Biochemist: The HEPN domain-containing protein from Enterobacterales presents a difficult surface: greasy side chains on its helices sit among acids, arginines and small hydroxyl residues. A binder has to cover the grease without stranding any of those charges. Our binder is a nanobody, numbered sequentially along the chain.

Target: MMPVTADDFLKSALSFEDCRHEMTLRNRVSRAYYGAYLLARDVQIASKIKAPNGRGGVHAQLIDYYRQEMNPEMGSVSQREIAGLLSMAKVLRTKADYKLNILIPASDGSTAVRCAQDVHLIIKNHG
Starting nanobody: DVQLVESGGGLVQPGGSLRLSCAASESTFSRYARAWYRQGPGEQRELVAVIFLSGSIDYADSVKGRFTISRDNAKNMVYLLMSNLRPEDTAVYYCNRINSTPWGQGTQVTVSS

Predicted starting complex, target first:
């Protein structure tokens, strides 16, 4: 039995019901992003094809894997859409995790969750 | 390659309404989430509205309740109905997939008394 999965991260993001508190909103964004990122990473690992060696961290490298359509088992439209969704959610997560001197918009929470839900939907249905 | 043609912009008074249209040339139109962005003078391009694959819709807080995104997959069209326009809505408006290139020319919306 695995302790947690990528789906549990997305479920955690959905469990935050009162995002009027700044840290609750930021936690929703962060959990949603990682729910998408971890699932996309599981798929990349299962493909046995490494993400490209580019500048940026492992998040940017995973996005580039999809943007370059490197998974031969997944259609090109699906991979490009995953790249776009991850990229949008990553920008939101970077604000939520690192930008201490701003208030993030409430829409960042809903947008991050919906990006993650679309990533999960694409991966679930790509077969 | 993909062509995106935005239209419907113009000069309007505060409180007015406009409907923007976006024609996309790609055969896979319905397989992407679609979004409207805007870029004001000297500003970064910002997300305004998105319609996801699930059919879920999200709006920037600044436009929620005033703008409505919709799509017509049979016609490969995305729309943005803008109501109760304010001077701060003045921008060039673009449609696209999420965080994708290329961009169209956009359509100018100017809200001025």
């Amino acid at each position: 039995m695995m302790p947690v999965t990528a789906d549990d991260f997305l479920k955690s993001a959905l469990s935050f019901e009162d995002c009027r508190h700044e840290m609750t909103l930021r936690n929703r964004v962060s959990r949603a992003y990682y729910g998408a990122y971890l699932l996309a990473r599981d798929v990349q690992i299962a493909s046995k094809i490494k993400a490209p060696n580019g500048r940026g961290g492992v998040h940017a490298q995973l996005i580039d894997y999809y943007r370059q359509e490197m998974n031969p088992e997944m259609g090109s439209v699906s991979q490009r859409e995953i790249a776009g969704l991850l990229s949008m959610a990553k920008v939101l997560r970077t604000k939520a995790d690192y930008k201490l001197n701003i208030l993030i918009p409430a829409s960042d929470g809903s947008t991050a969750v919906r990006c993650a839900q679309d990533v999960h939907l694409i991966i679930k249905n790509h077969g | 390659d993909v062509q995106l043609v935005e239209s419907g912009g113009g000069l309007v008074q505060p409180g007015g309404s406009l409907r923007l249209s976006c024609a996309a040339s790609e055969s896979t139109f319905s397989r992407y989430a679609r979004a409207w962005y805007r870029q004001g003078p000297g500003e970064q391009r910002e997300l305004v509205a998105v319609i996801f694959l699930s059919g879920s819709i999200d709006y920037a807080d600044s436009v929620k309740g005033r703008f409505t995104i919709s799509r017509d997959n049979a016609k490969n069209m995305v729309y943005l109905l803008m109501s109760n326009l304010r001077p701060e809505d003045t921008a060039v408006y673009y449609c696209n997939r999420i965080n994708s290139t290329p961009w169209g020319q956009g359509t100018q919306v100017t809200v001025s008394s």

Where does it sit?

Structural biologist: In the model, CDR1 lies near the target's Val77 and Glu81. CDR2 spans Leu85, Arg114 and Asp118, with the nanobody's Asp58 reaching Ser110, Thr111 and Arg114. CDR3 places Ile98 against Gly84, Leu85 and Met88. Every structure here is computed, and so is every effect on binding, judged from how a structure prediction model rates the interface; nothing is measured.

Biochemist: The first round changes two CDR1 residues, T28N+A33S. One swaps a hydroxyl for an amide, the other adds a hydroxyl. What happens?

Structural biologist: The modelled interaction gets stronger, and the pair enters the parent sequence. Asn28 still touches the target's Val77, as Thr28 did. Ser33 keeps the backbone hydrogen bond to Glu81 and adds one from its side chain. That extra bond to an acid probably helps, but the two substitutions aren't separated.

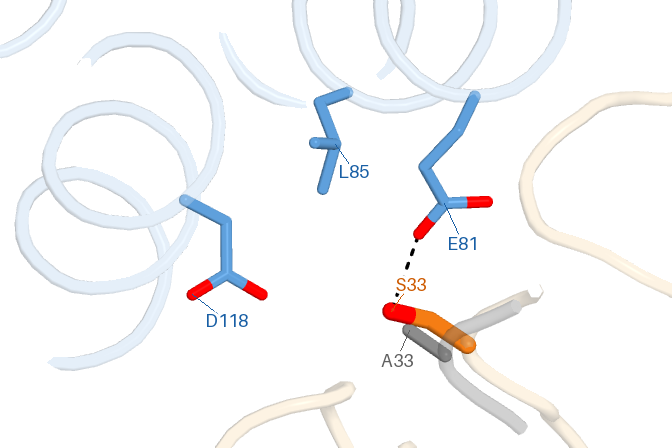
Close-up of A33S, with the old side chain gray, the new one orange and the target's Glu81, Leu85 and Asp118 blue. The close-ups each come from a single predicted structure, whose polar contacts are dashed; some don't hold up in repeat predictions, and the text doesn't count them.

Biochemist: Next is R31I, also in CDR1, trading a long charged side chain for a branched greasy one.

Structural biologist: The modelled interaction gets much weaker, so Arg31 stays. In the parent sequence it lies against the target's Val77. With Ile31 the model finds no placement it trusts, so there are no contacts to explain the drop. Losing the positive charge may matter, though that is only an inference.

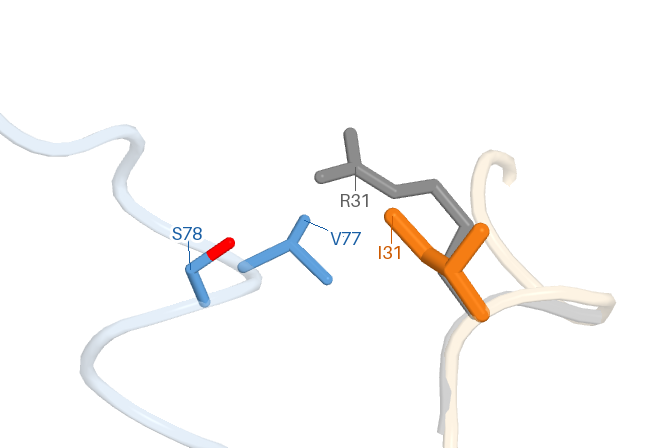
Close-up of R31I, with the target's Val77 and Ser78.

Biochemist: In CDR2, L53F replaces an aliphatic side chain with a larger aromatic one. Does the site have room?

Structural biologist: It seems to, because the modelled interaction gets stronger and Phe53 joins the parent sequence. Leu53 touches only the target's Glu81, whereas Phe53 reaches Glu81, Asp118, Leu121 and Ile122. The neighbouring Ser54 also gains a hydrogen bond to Asp118. The likely reason is size: the larger ring covers more of the greasy surface.

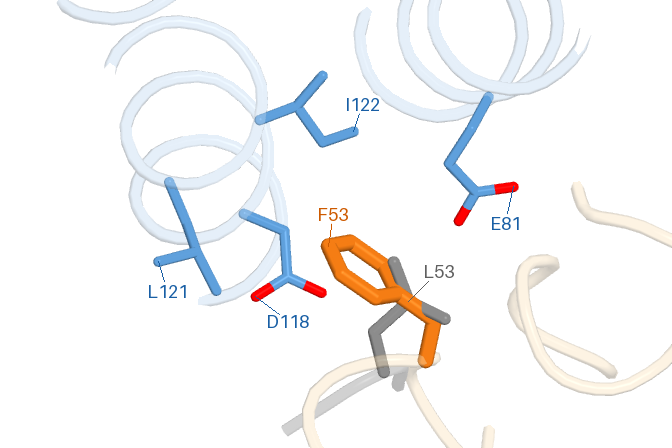
Close-up of L53F, with the target's Glu81, Asp118, Leu121 and Ile122.

Biochemist: Back to CDR1 for S33H, a bulkier polar side chain facing an acidic neighbour.

Structural biologist: That makes the modelled interaction much weaker, and Ser33 is kept. Ser33 bonds to the target's Glu81 through both backbone and side chain. His33 leaves the model without a reliable pose, so its contacts can't be compared. Its bulk may be too much for this spot.

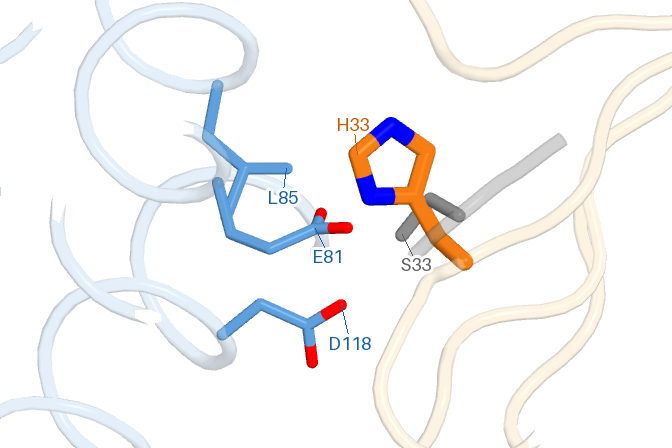
Close-up of S33H, with the target's Glu81, Leu85 and Asp118.

Biochemist: Y32F, next door, removes a single hydroxyl. How much does that matter?

Structural biologist: Hardly at all: the modelled interaction stays about level, and the parent sequence keeps Tyr32. The hydroxyl's hydrogen bond to the target's Arg80 disappears, but Phe32 still touches Val77 and now also touches Arg80 and Glu81. Those contacts may offset the lost bond.

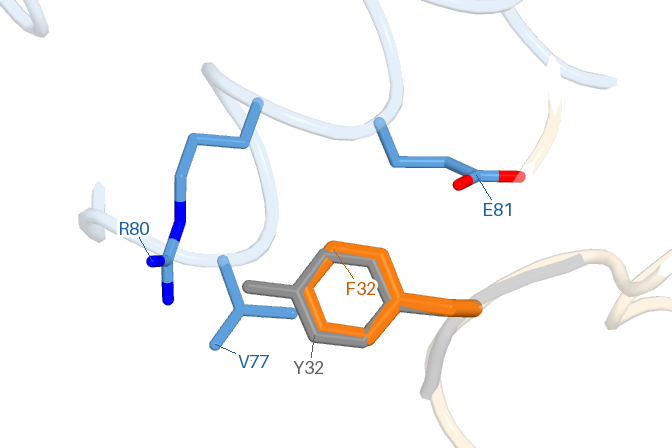
Close-up of Y32F, with the target's Val77, Arg80 and Glu81.

Biochemist: Then CDR3, with I98L. The two side chains have the same atoms, branched differently.

Structural biologist: Even so, the modelled interaction gets stronger, and Leu98 is carried forward. Ile98 rests on the target's Gly84 and Met88; Leu98 touches both and adds Leu85. Its shape probably suits this greasy patch better.

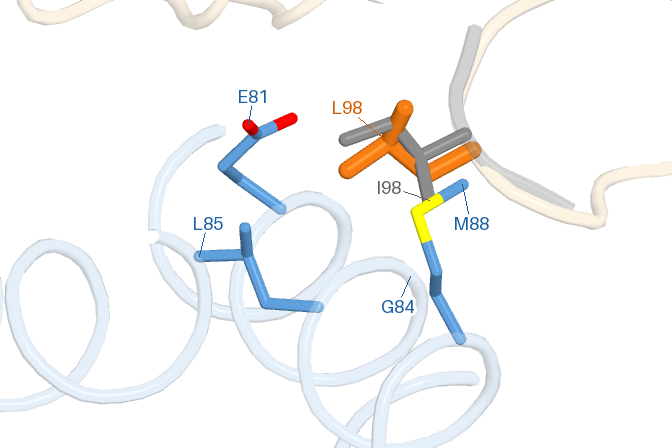
Close-up of I98L, with the target's Glu81, Gly84, Leu85 and Met88.

Biochemist: With Leu98 in place, F53L puts the original CDR2 residue back. Is the ring still needed?

Structural biologist: By this prediction, yes. The modelled interaction gets weaker, so Phe53 stays. Leu53 keeps Glu81 but loses the target's Asp118, Leu121 and Ile122, and Ser54 loses its bond to Asp118. Asp61 picks up a contact with Pro105, which evidently doesn't compensate. This fits the earlier reading that the smaller side chain covers too little.

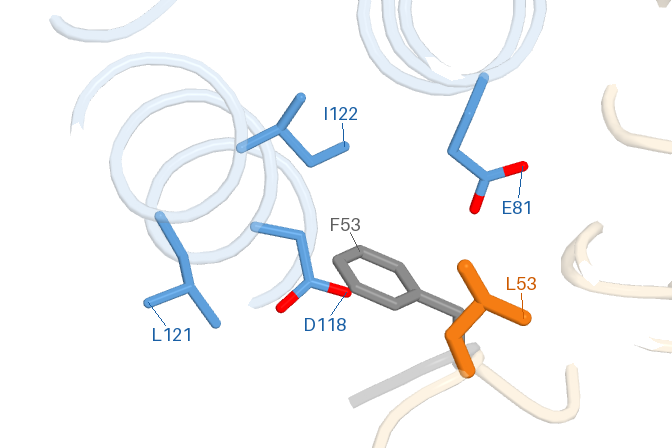
Close-up of F53L, with the target's Glu81, Asp118, Leu121 and Ile122.

Biochemist: The next round combines four substitutions: I57T+D58N in CDR2 and N99D+T101V in CDR3. One acid goes and another arrives.

Structural biologist: Together they make the modelled interaction stronger, and all four enter the parent sequence. Thr57 loses a backbone hydrogen bond to the target's Arg114. Asn58 gives up Asp58's salt bridge with Arg114 but still bonds to Ser110 and Thr111. Asp99 trades Asn99's hydrogen bond to Ser87 for a salt bridge with Arg80, while Val101 makes little contact. The new charge pairing is a plausible source of the gain, but nothing here isolates it.

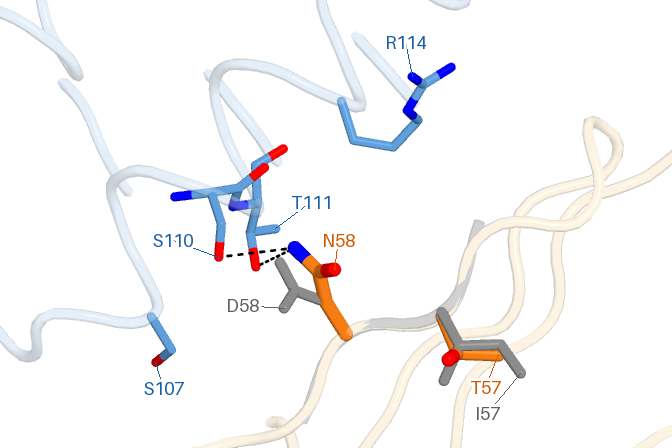
Close-up of D58N and I57T, with the target's Ser107, Ser110, Thr111 and Arg114.

Biochemist: Arg97 in CDR3 sits near the target's Arg80, like charge beside like. R97E reverses the binder's charge.

Structural biologist: The modelled interaction gets much weaker, and Arg97 stays. On paper the contacts look attractive: Glu97 forms a salt bridge with Arg80, Glu26 forms another, and Tyr32 bonds to it too. Meanwhile, Ser54 loses its bond to Asp118, and Asn58 loses part of its hold on Ser110. Those losses may contribute, but the contacts don't fully account for so large a drop.

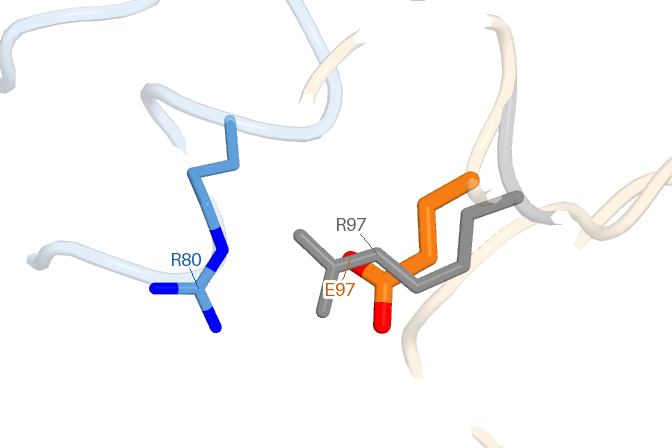
Close-up of R97E, with the target's Arg80.

Biochemist: F52W enlarges an aromatic side chain in CDR2.

Structural biologist: Here the modelled interaction gets weaker, so Phe52 remains. Trp52 keeps the target's Leu85, Arg114 and Cys115 and adds Met88 and Thr111. Around it, though, Ser56 loses contact with Arg114, Asn58 no longer rests on Ser110, and Asp61 loses a hydrogen bond to Ser107. The extra size probably disturbs its neighbours.

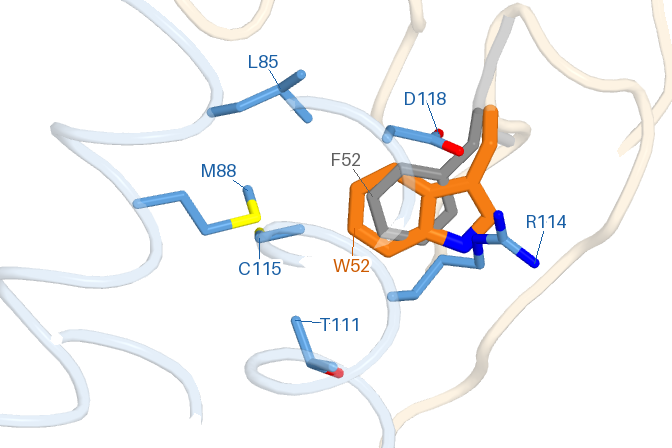
Close-up of F52W, with the target's Leu85, Met88, Thr111, Arg114, Cys115 and Asp118.

Biochemist: Another set of four: F53L+S54T+N58D in CDR2 with L98I in CDR3. Three of them restore starting residues.

Structural biologist: The modelled interaction gets much weaker, and none is kept. Leu53 again touches only the target's Glu81, and Thr54 loses Ser54's hydrogen bond to Asp118. Asp58 still bonds to Ser110 and Thr111, but no salt bridge with Arg114 returns. Ile98 even gains Glu81. Reduced greasy cover at position 53 probably contributes; the other shares can't be assigned.

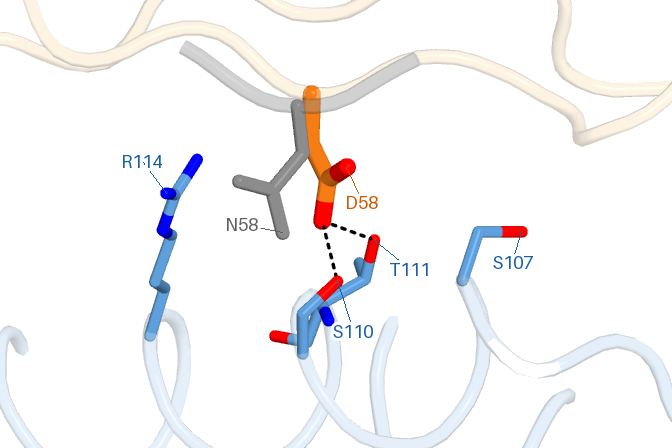
Close-up of N58D, with the target's Ser107, Ser110, Thr111 and Arg114.

Biochemist: D99F in CDR3 exchanges an acid for a greasy ring.

Structural biologist: The modelled interaction gets weaker, so Asp99 stays. Phe99 finds the target's Ser87, Met88 and Val91, but the salt bridge with Arg80 is gone. Tyr32 gains a hydrogen bond to Arg80, and Asp61 touches Pro105. Losing the charge pairing likely outweighs those gains.

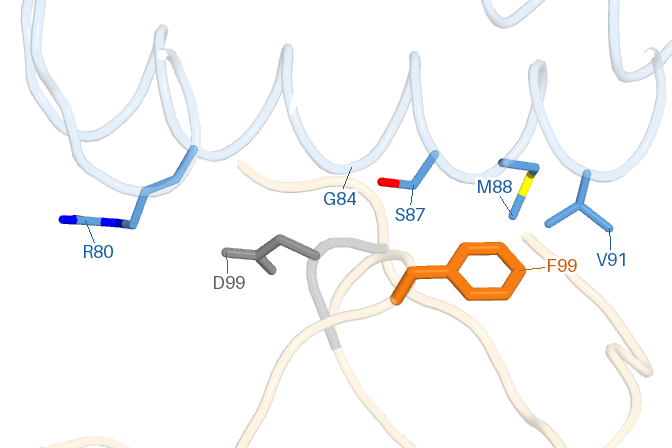
Close-up of D99F, with the target's Arg80, Gly84, Ser87, Met88 and Val91.

Biochemist: R31I returns, now joined by S56Y in CDR2.

Structural biologist: As a pair they make the modelled interaction weaker, and the parent sequence is unchanged. This time there is a pose to read: Ile31 still touches the target's Val77, and Tyr56 still touches Arg114, as the old residues did. Asn58 loses its contact with Ser110 and shifts a hydrogen bond from that residue's backbone to Ser107's. That shift may cost something, but neither substitution can be blamed alone.

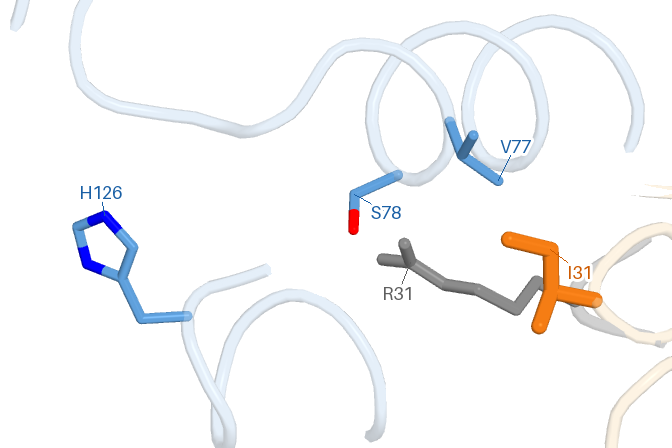
Close-up of R31I, with the target's Val77, Ser78 and His126.

Biochemist: L98H puts a polar ring at the CDR3 position that touches Leu85 and Met88.

Structural biologist: It makes the modelled interaction much weaker, and Leu98 is retained. His98 gains a hydrogen bond to the target's Glu81 but loses Leu85. Asp99's salt bridge with Arg80 and Asp61's bond to Ser107 vanish as well. A polar side chain is probably a poor match for this greasy patch.

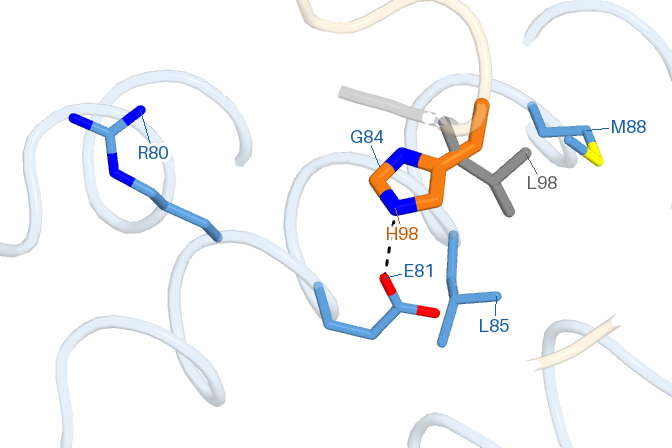
Close-up of L98H, with the target's Arg80, Glu81, Gly84, Leu85 and Met88.

Biochemist: S33R brings a long, positively charged side chain towards Glu81.

Structural biologist: Opposite charges don't rescue it: the modelled interaction gets much weaker, and Ser33 stays. The model again offers no dependable pose, so any new contacts are unknown. Like His33, Arg33 is far larger than serine, so crowding is a reasonable guess.

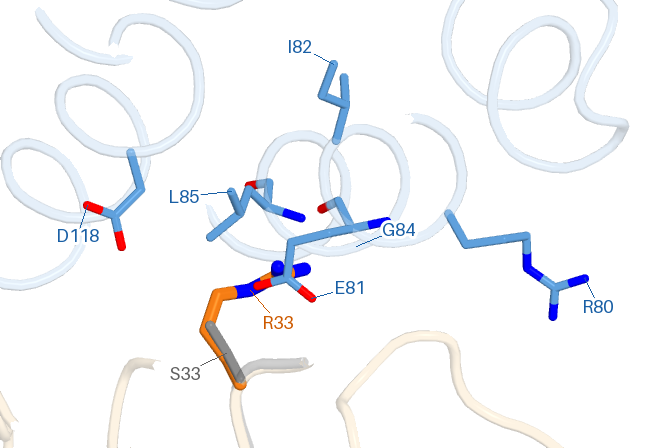
Close-up of S33R, the variant laid onto the earlier design's pose, with the target's Arg80, Glu81, Ile82, Gly84, Leu85 and Asp118.

Biochemist: And R31K, which keeps the positive charge but changes the group carrying it?

Structural biologist: The modelled interaction is essentially unchanged, and the parent sequence keeps Arg31. Lys31 touches the target's Val77 just as Arg31 does. Retaining the charge may be why this swap is tolerated.

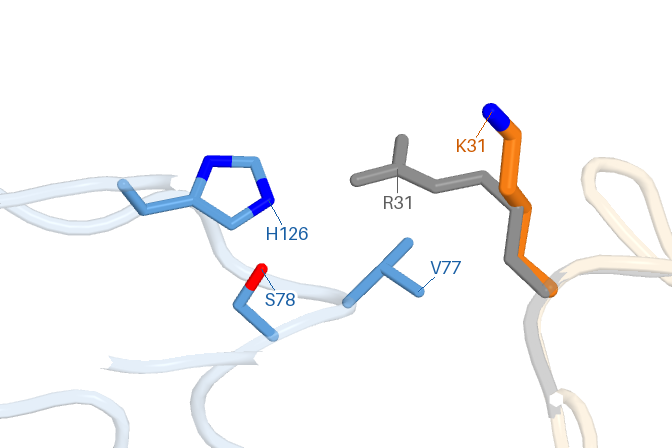
Close-up of R31K, with the target's Val77, Ser78 and His126.

Biochemist: So which sequence finishes as the best?

Structural biologist: The one with T28N+A33S+L53F+I57T+D58N+I98L+N99D+T101V. Its modelled interaction is much stronger than the starting nanobody's, and its predicted interface is confident.

Final nanobody: DVQLVESGGGLVQPGGSLRLSCAASESNFSRYSRAWYRQGPGEQRELVAVIFFSGSTNYADSVKGRFTISRDNAKNMVYLLMSNLRPEDTAVYYCNRLDSVPWGQGTQVTVSS

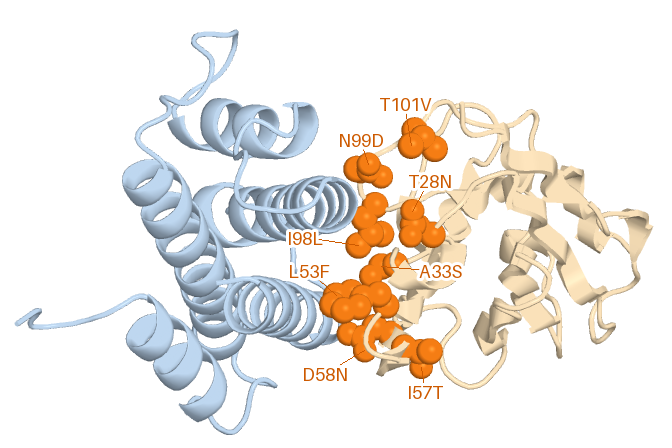
The whole final complex, with the target pale blue, the nanobody pale orange and the side chains that differ from the start shown as orange spheres.

Biochemist: What does this target want from a binder?

Structural biologist: Greasy cover first. The predictions favor Phe53 over leucine, against the target's Leu121 and Ile122, and Phe52 over the larger tryptophan, near Leu85 and Cys115. At position 98 they favor leucine over isoleucine, and strongly over histidine, against Gly84, Leu85 and Met88.

Biochemist: And the polar positions?

Structural biologist: Position 33 favors a small side chain beside Glu81. Serine works there, though its gain over alanine came alongside T28N, and both histidine and arginine fare very badly. Position 31 favors a positive charge, arginine or lysine, while position 32 accepts tyrosine or phenylalanine. Asp99 pairs with Arg80 and is preferred to phenylalanine; its advantage over asparagine was never isolated. At position 58, both asparagine and aspartate can bond to Ser110 and Thr111, and the choice between them remains unsettled, as do the separate effects of the changes at 28, 54, 56, 57 and 101.

Biochemist: What should a designer avoid?

Structural biologist: Bulk at 33, a polar ring at 98, and the assumption that any new salt bridge pays for itself. Glu97 gains one with Arg80, yet the prediction strongly favors keeping Arg97. A new contact is worth having only if the rest of the interface holds.